Researcher: The target is a DUF6597 domain-containing protein from Bacteroidota: MSKYQISYLSKRPLARLNPLIESIWMVTNDAEQSIDGIILPDGKIDLFLFLDEQDHFEIFISGICDEPIRKPAFPKSRMFAVSFYPTAAEYLFKQSFADLRNKRHVFETHFIGFAKRI

The starting minibinder is: SLKFSGYTLPINGIEYEIKSISDDGEKVTVTVDGKEKIMAIDDLVDLILEDDEDDEDDEDDLEFQRLSLYFLIVILGYIKQKQ

Computed backbone of the complex, before any changes:
Amino acid sequence: MSKYQISYLSKRPLARLNPLIESIWMVTNDAEQSIDGIILPDGKIDLFLFLDEQDHFEIFISGICDEPIRKPAFPKSRMFAVSFYPTAAEYLFKQSFADLRNKRHVFETHFIGFAKRI
Amino acid sequence: SLKFSGYTLPINGIEYEIKSISDDGEKVTVTVDGKEKIMAIDDLVDLILEDDEDDEDDEDDLEFQRLSLYFLIVILGYIKQKQ
Repeated sequence: MSKYQISYLSKRPLARLNPLIESIWMVTNDAEQSIDGIILPDGKIDLFLFLDEQDHFEIFISGICDEPIRKPAFPKSRMFAVSFYPTAAEYLFKQSFADLRNKRHVFETHFIGFAKRI
Repeated sequence: SLKFSGYTLPINGIEYEIKSISDDGEKVTVTVDGKEKIMAIDDLVDLILEDDEDDEDDEDDLEFQRLSLYFLIVILGYIKQKQ
């Protein structure tokens, strides 16, 4: 009878990372169909990893947003995220994220090591 | 475009600076005391977790923390090697 197989998990980071990271979280779609996802504004710089069983693989980082972001969840997929405080992200990456306000940057990546660990 | 400069991780008072990662996402090159060293990313994660005496009490939380650390190391290393 389960109509939706979406799960959400959110955890606080390790104590030493608390000054840098507000939360780490994951959304899993275990369904056989795509489901529209919405990422609500959280005032943070969010680093995302997306992975599914069809080798759809993306790493992207979002600047601070003031509108919900539509992000579809492909069948049998996972989206893992790290939410940074903005000043911590600027420190860690040594740059401003002002140019990414309401935008995202997709990394070029080929790292299959993520699949082994998700 | 995004840019990254090195980030150092003090582990037991020793500074690790992430320089690059291997193409398969399994190894990281770090600088320790001015010398480059190649190590498995999972070993660096273990060092970080061993040094952190937080209250992670269950296996699910530990696995989630391991994934988050792996992700951070890979991204920092990937960005660093592109600079």

Modeller: Every structure and effect described here is a computed prediction, not a measurement.

Researcher: Do the binder swaps L67F and L69R improve affinity?

Modeller: No, predicted affinity drops sharply. In the starting design, our reference, L67 rests against target F80 and I118, and L69 against target L14. The candidate cannot be placed reliably. Extra bulk or charge may disturb these hydrophobic patches.

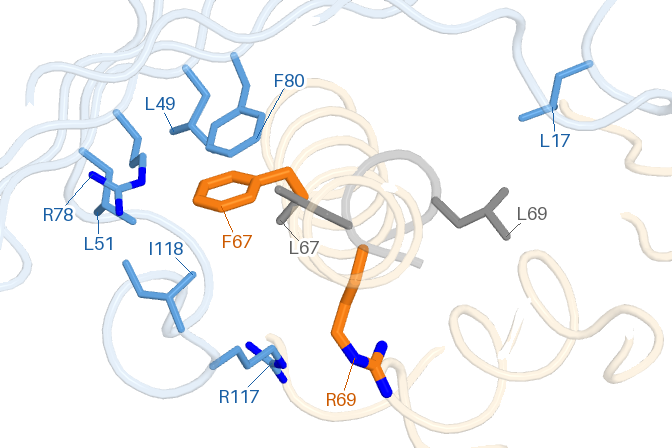
L67F and L69R, with old side chains gray, new ones orange, and target residues including L17, F80 and I118 blue. Each close-up shows one of several predicted models, with close polar atoms joined by dashes; the description keeps to bonds found in a majority of the models.

Researcher: Are P10L, D52L and F64H likely to reinforce the interaction?

Modeller: No, they likely undermine it severely, leaving no dependable pose. In the reference, P10's backbone hydrogen-bonds to target R16, D52 touches target L14, and F64 nestles among target L9, K11, I24, W25, M26 and F80. Polar histidine may suit that greasy pocket poorly.

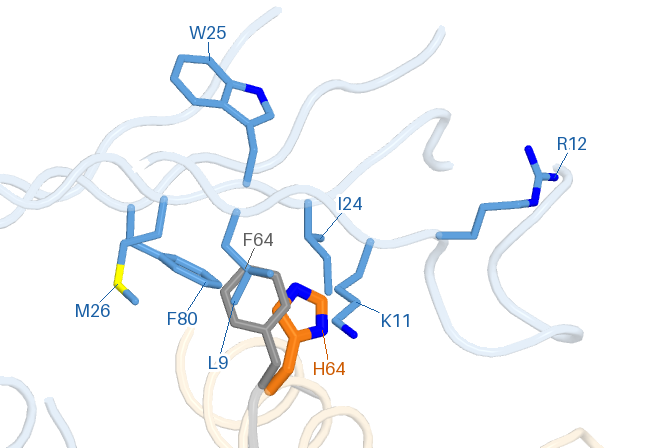
F64H overlaid on the earlier pose, with target L9, I24, W25 and F80.

Researcher: Could the loop swaps E26Q, D54A and E56P weaken the interaction?

Modeller: Unlikely; it should stay similar, so the reference stands. Neutral glutamine gives up salt bridges to target K116 and R117, suggesting they are dispensable. The other two positions lose only glancing contacts.

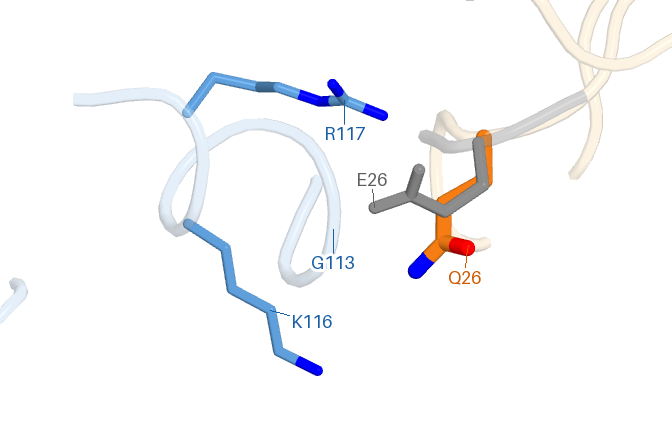
E26Q beside target G113, K116 and R117.

Researcher: What is the net effect of D24N and Y70K on binding?

Modeller: No net effect is predicted, and neither is kept. Lysine retains tyrosine's contact with target F114, but not with G113 or R117, while binder position 24 stays peripheral. Binder D42's salt bridge to target R117 also goes. Position 70 apparently can do without a ring.

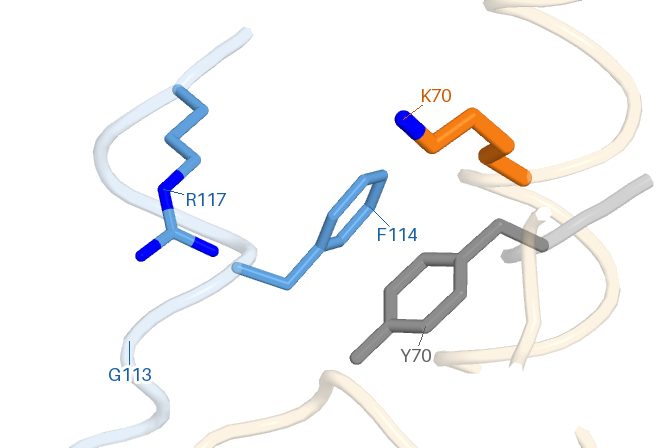
Y70K beside target G113, F114 and R117.

Researcher: Do V74P and L76F, in the second helix, improve affinity?

Modeller: Yes, predicted affinity improves, making this the reference. Proline keeps valine's contacts with target F111 and F114, while phenylalanine reaches target F84 as well as L92. Since proline usually strains helices, the ring is the more plausible contributor, though the swaps are not separated.

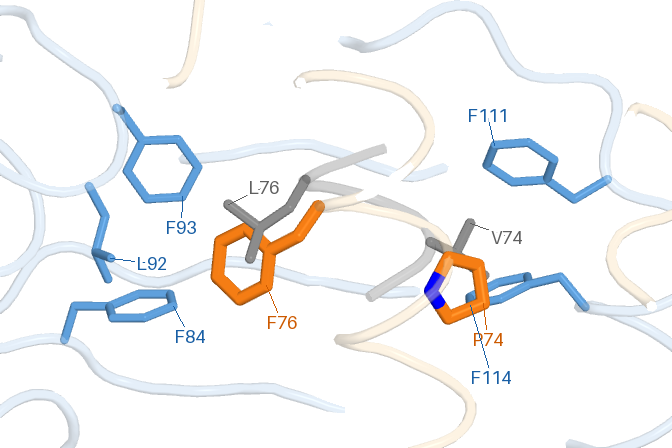
V74P and L76F with target F84, L92, F111 and F114.

Researcher: Is the interaction likely to be reinforced by D51K and E56D?

Modeller: No, likely undermined. D51, in the binder's first helix, pairs with target R16; lysine loses that salt bridge and may be repelled. Binder position 56 merely stops brushing target L14.

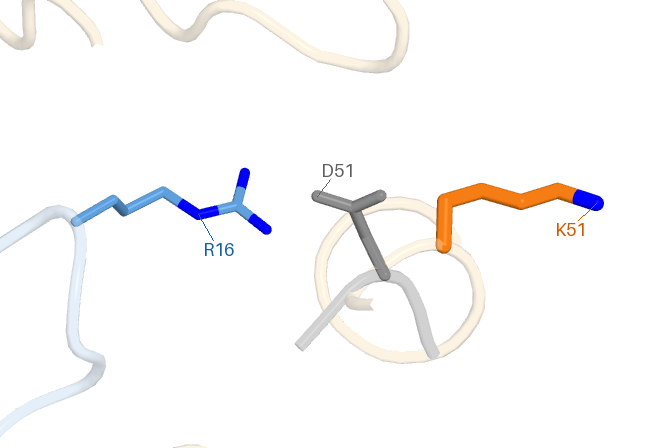
D51K beside target R16.

Researcher: Could L67I and L72I weaken the interaction?

Modeller: Yes, they likely weaken it. Binder position 67 still meets target F80 and I118, and 72 still meets target V82, so the contacts offer no explanation. Isoleucine's branching near the backbone may suit the helix less well.

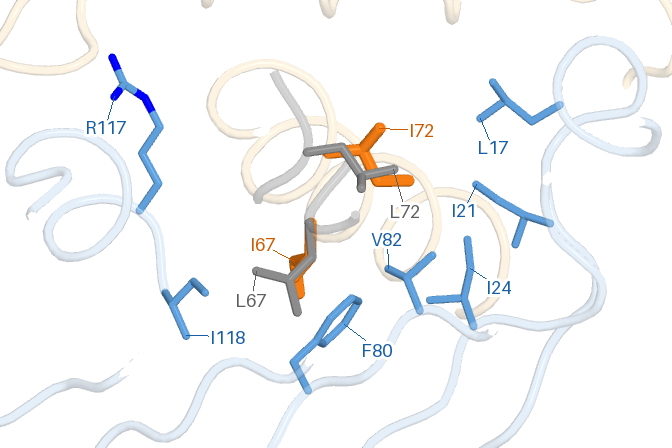
L67I and L72I with target F80, V82 and I118.

Researcher: What happens to binding with I41Y, F64W and L67Y?

Modeller: A large net loss is predicted. Binder Y41 settles against target G113 and R117, but W64 loses target F80 and Y67 loses target I118. The larger rings may keep the second helix from seating well.

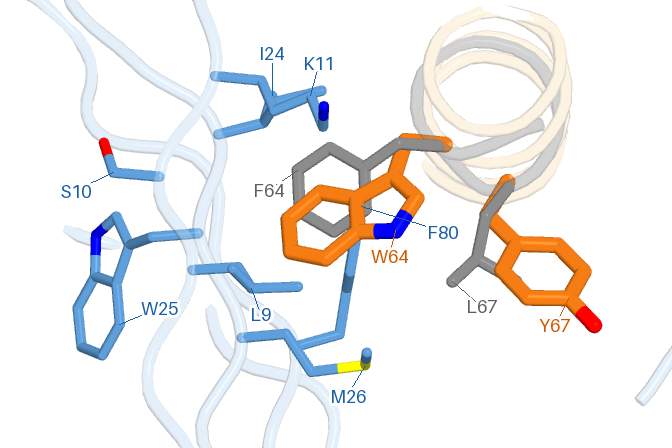
F64W and L67Y with target L9, I24, W25 and F80.

Researcher: Does affinity improve with I11V, E56D and F64E?

Modeller: No, predicted affinity falls steeply. The first two swaps involve marginal contacts, whereas glutamate retains only target K11 from phenylalanine's pocket. A charge among hydrophobic side chains is probably costly.

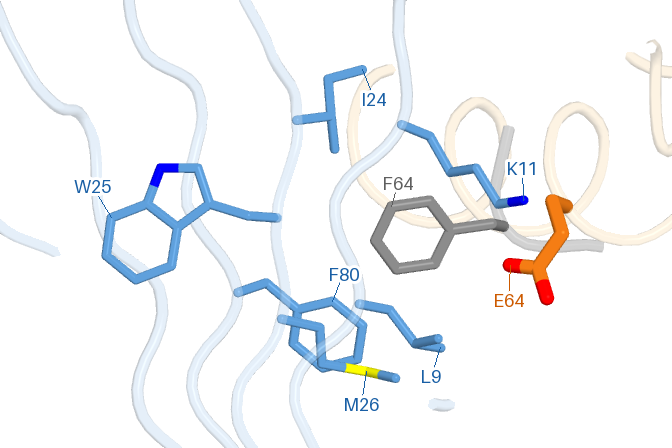
F64E with target K11, I24, M26 and F80.

Researcher: Are S68L and P74V likely to reinforce the interaction?

Modeller: Yes, it is likely reinforced, and this becomes the reference. Serine sits by target I24 and F80; leucine spans target P13, I24 and V82, plausibly filling hydrophobic space. Restored valine has the same partners as proline, but may also help by steadying the helix.

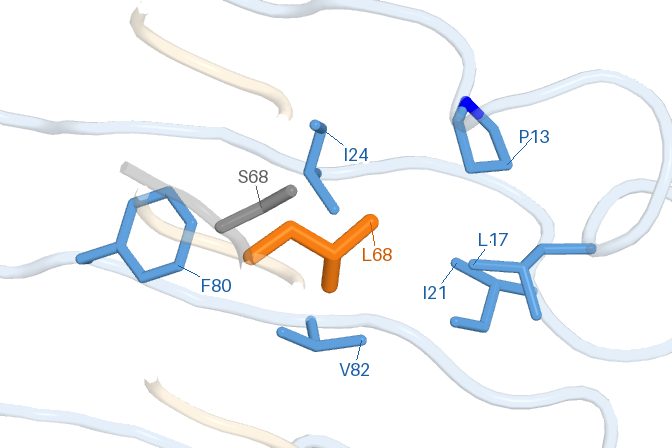
S68L with target P13, I24, F80 and V82.

Researcher: Could S5A and F71L weaken the interaction?

Modeller: Unlikely; it should stay similar, and the reference is unchanged. Leucine keeps target L47, I59, F80 and F114 while giving up F48, L49 and V82, and alanine leans on target L92. A smaller hydrophobic residue seems tolerable at 71, unless alanine is compensating.

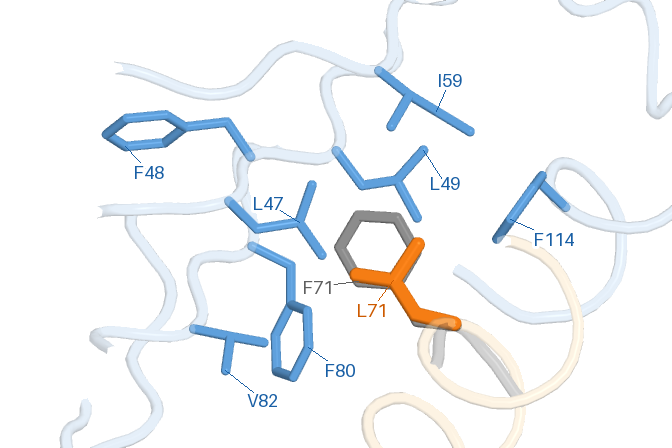
F71L with target L47, I59, F80 and F114.

Researcher: What is the net effect of D58R and Y78P?

Modeller: A net loss in predicted binding. Binder Y78 lies against target F107, T109 and F111 and hydrogen-bonds to the backbone of target E108. Proline holds none of these and may distort the helix, as binder F71 also loses contacts. The new loop arginine only grazes target L14.

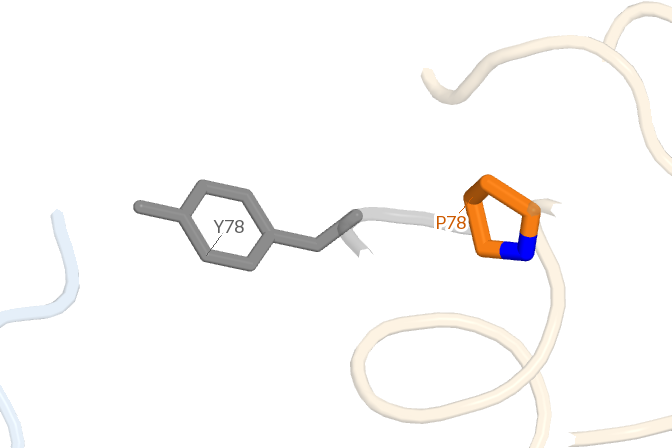
Y78P with the old binder overlaid on the new pose, and no target residue near enough to draw.

Researcher: Do Q65L and F71W improve affinity?

Modeller: No, predicted affinity drops greatly, and no trustworthy pose emerges. Leucine cannot reproduce glutamine's hydrogen bonds to the target backbone at R12 and L14, and tryptophan may overfill the pocket around target I59 and F80. Either could be responsible.

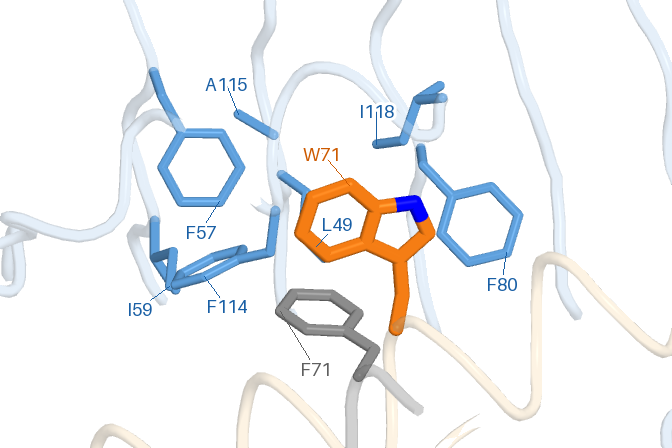
F71W with target L49, I59, F80 and F114.

Researcher: Are Y7W, S22K and L69Q likely to reinforce the interaction?

Modeller: No, they likely undermine it. In the binder's first strand, position 7 trades target K94 for L17, L20 and L92. The pose shifts and binder F4 loses target L17 and L20, so the rings may compete. Binder position 22 stays marginal, and Q69 still meets target L14, though with a more polar side chain.

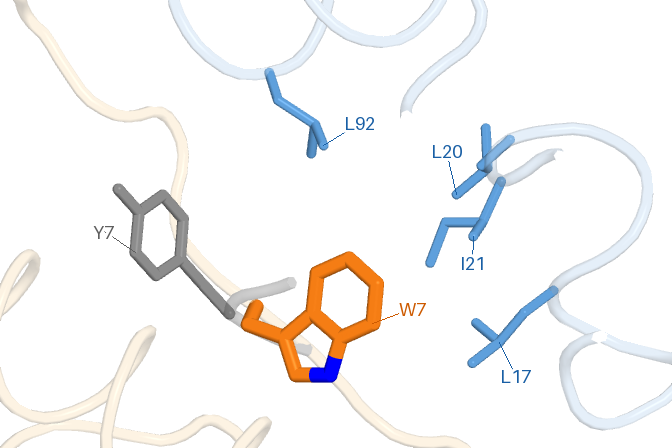
Y7W with target L17, L20 and L92, the old binder overlaid on the new pose.

Researcher: Could F4L, I21L and F64Y weaken the interaction?

Modeller: Yes, they likely do. Binder position 4 lets go of target L17 and L20, while 21 stays on target F111. Tyrosine loses target I24, W25 and F80, perhaps because its hydroxyl is hard to bury.

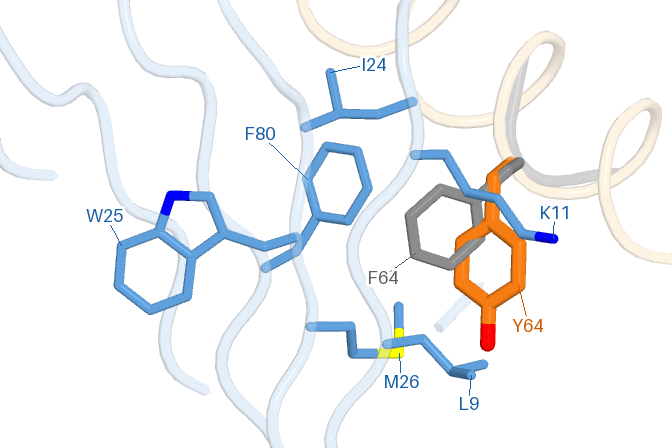
F64Y with target L9, I24, W25 and F80.

Researcher: What do L2N and F64V do to binding overall?

Modeller: No net effect is predicted, so neither is kept. Asparagine gains a faint contact with target R16, and valine retains just target K11 and I24. Position 64 seems to need a nonpolar side chain that fits, more than an aromatic ring.

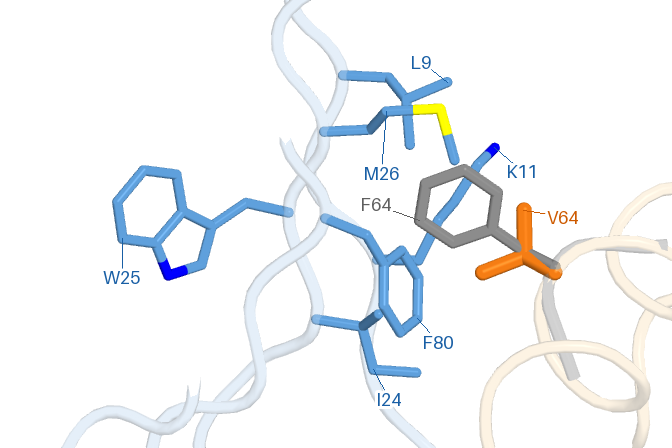
F64V with target K11, I24, W25 and F80.

Researcher: Do K3F, D55M and Y70H improve affinity?

Modeller: Yes, predicted affinity improves, giving a new reference. Where lysine has no lasting contact, phenylalanine lies against target R16 and L17. Binder position 55 stays off the interface, and histidine keeps target F114 and R117 but loses G113. The added loop packing may explain the gain, though no swap is isolated.

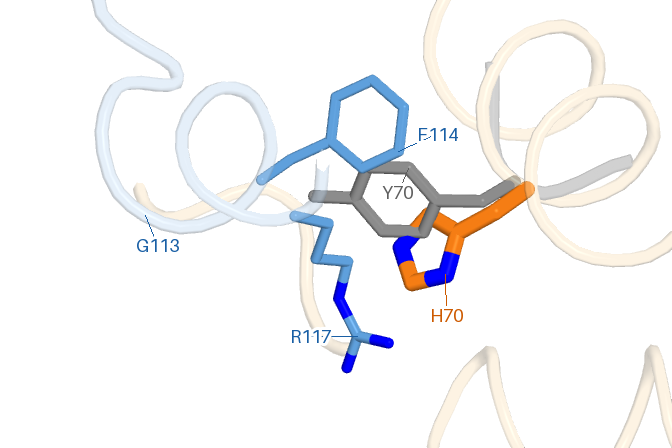
Y70H beside target G113, F114 and R117.

Researcher: Which design is best overall?

Modeller: That last candidate, carrying K3F, D55M, S68L, Y70H and L76F, has a confidently modelled interface and is predicted to bind far better than the start: SLFFSGYTLPINGIEYEIKSISDDGEKVTVTVDGKEKIMAIDDLVDLILEDDEDMEDDEDDLEFQRLLLHFLIVIFGYIKQKQ

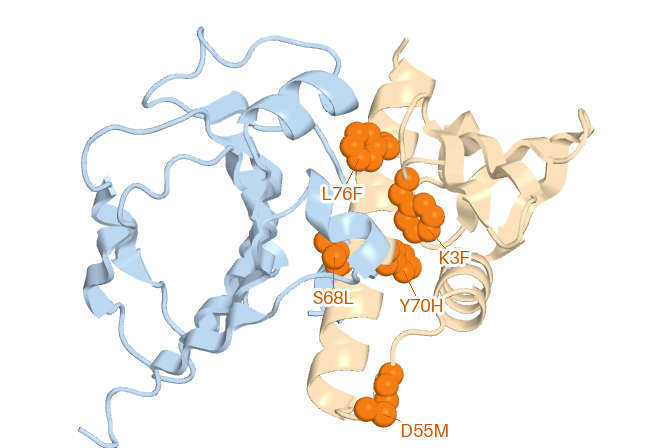
The final complex, with the target pale blue, the binder pale orange, and side chains differing from the start as orange spheres.

Researcher: What does this target want from a binder?

Modeller: The predictions favor a helix with a well-fitted hydrophobic face. Binder F64, L67, L68 and F71 cover the target strands around I24, L47 and F80, while V74, I75, F76, Y78 and I79 extend the face toward target I59, F93, F107 and F111. Leucine at 68 and phenylalanine at 76 and loop position 3 each add packing in an improved candidate, always alongside other swaps.

Around that face, they favor keeping binder Q65 and Y78 for hydrogen bonds to the target backbone, acidic D51 opposite target R16, and L69 on target L14. Binder positions 26 and 70 look more forgiving.

Smaller nonpolar residues appear tolerable at 64 and 71. Judging from combined swaps, avoid polar or charged residues at 64, tryptophan at 7, 64 or 71, replacing leucine at 67, and proline at 78.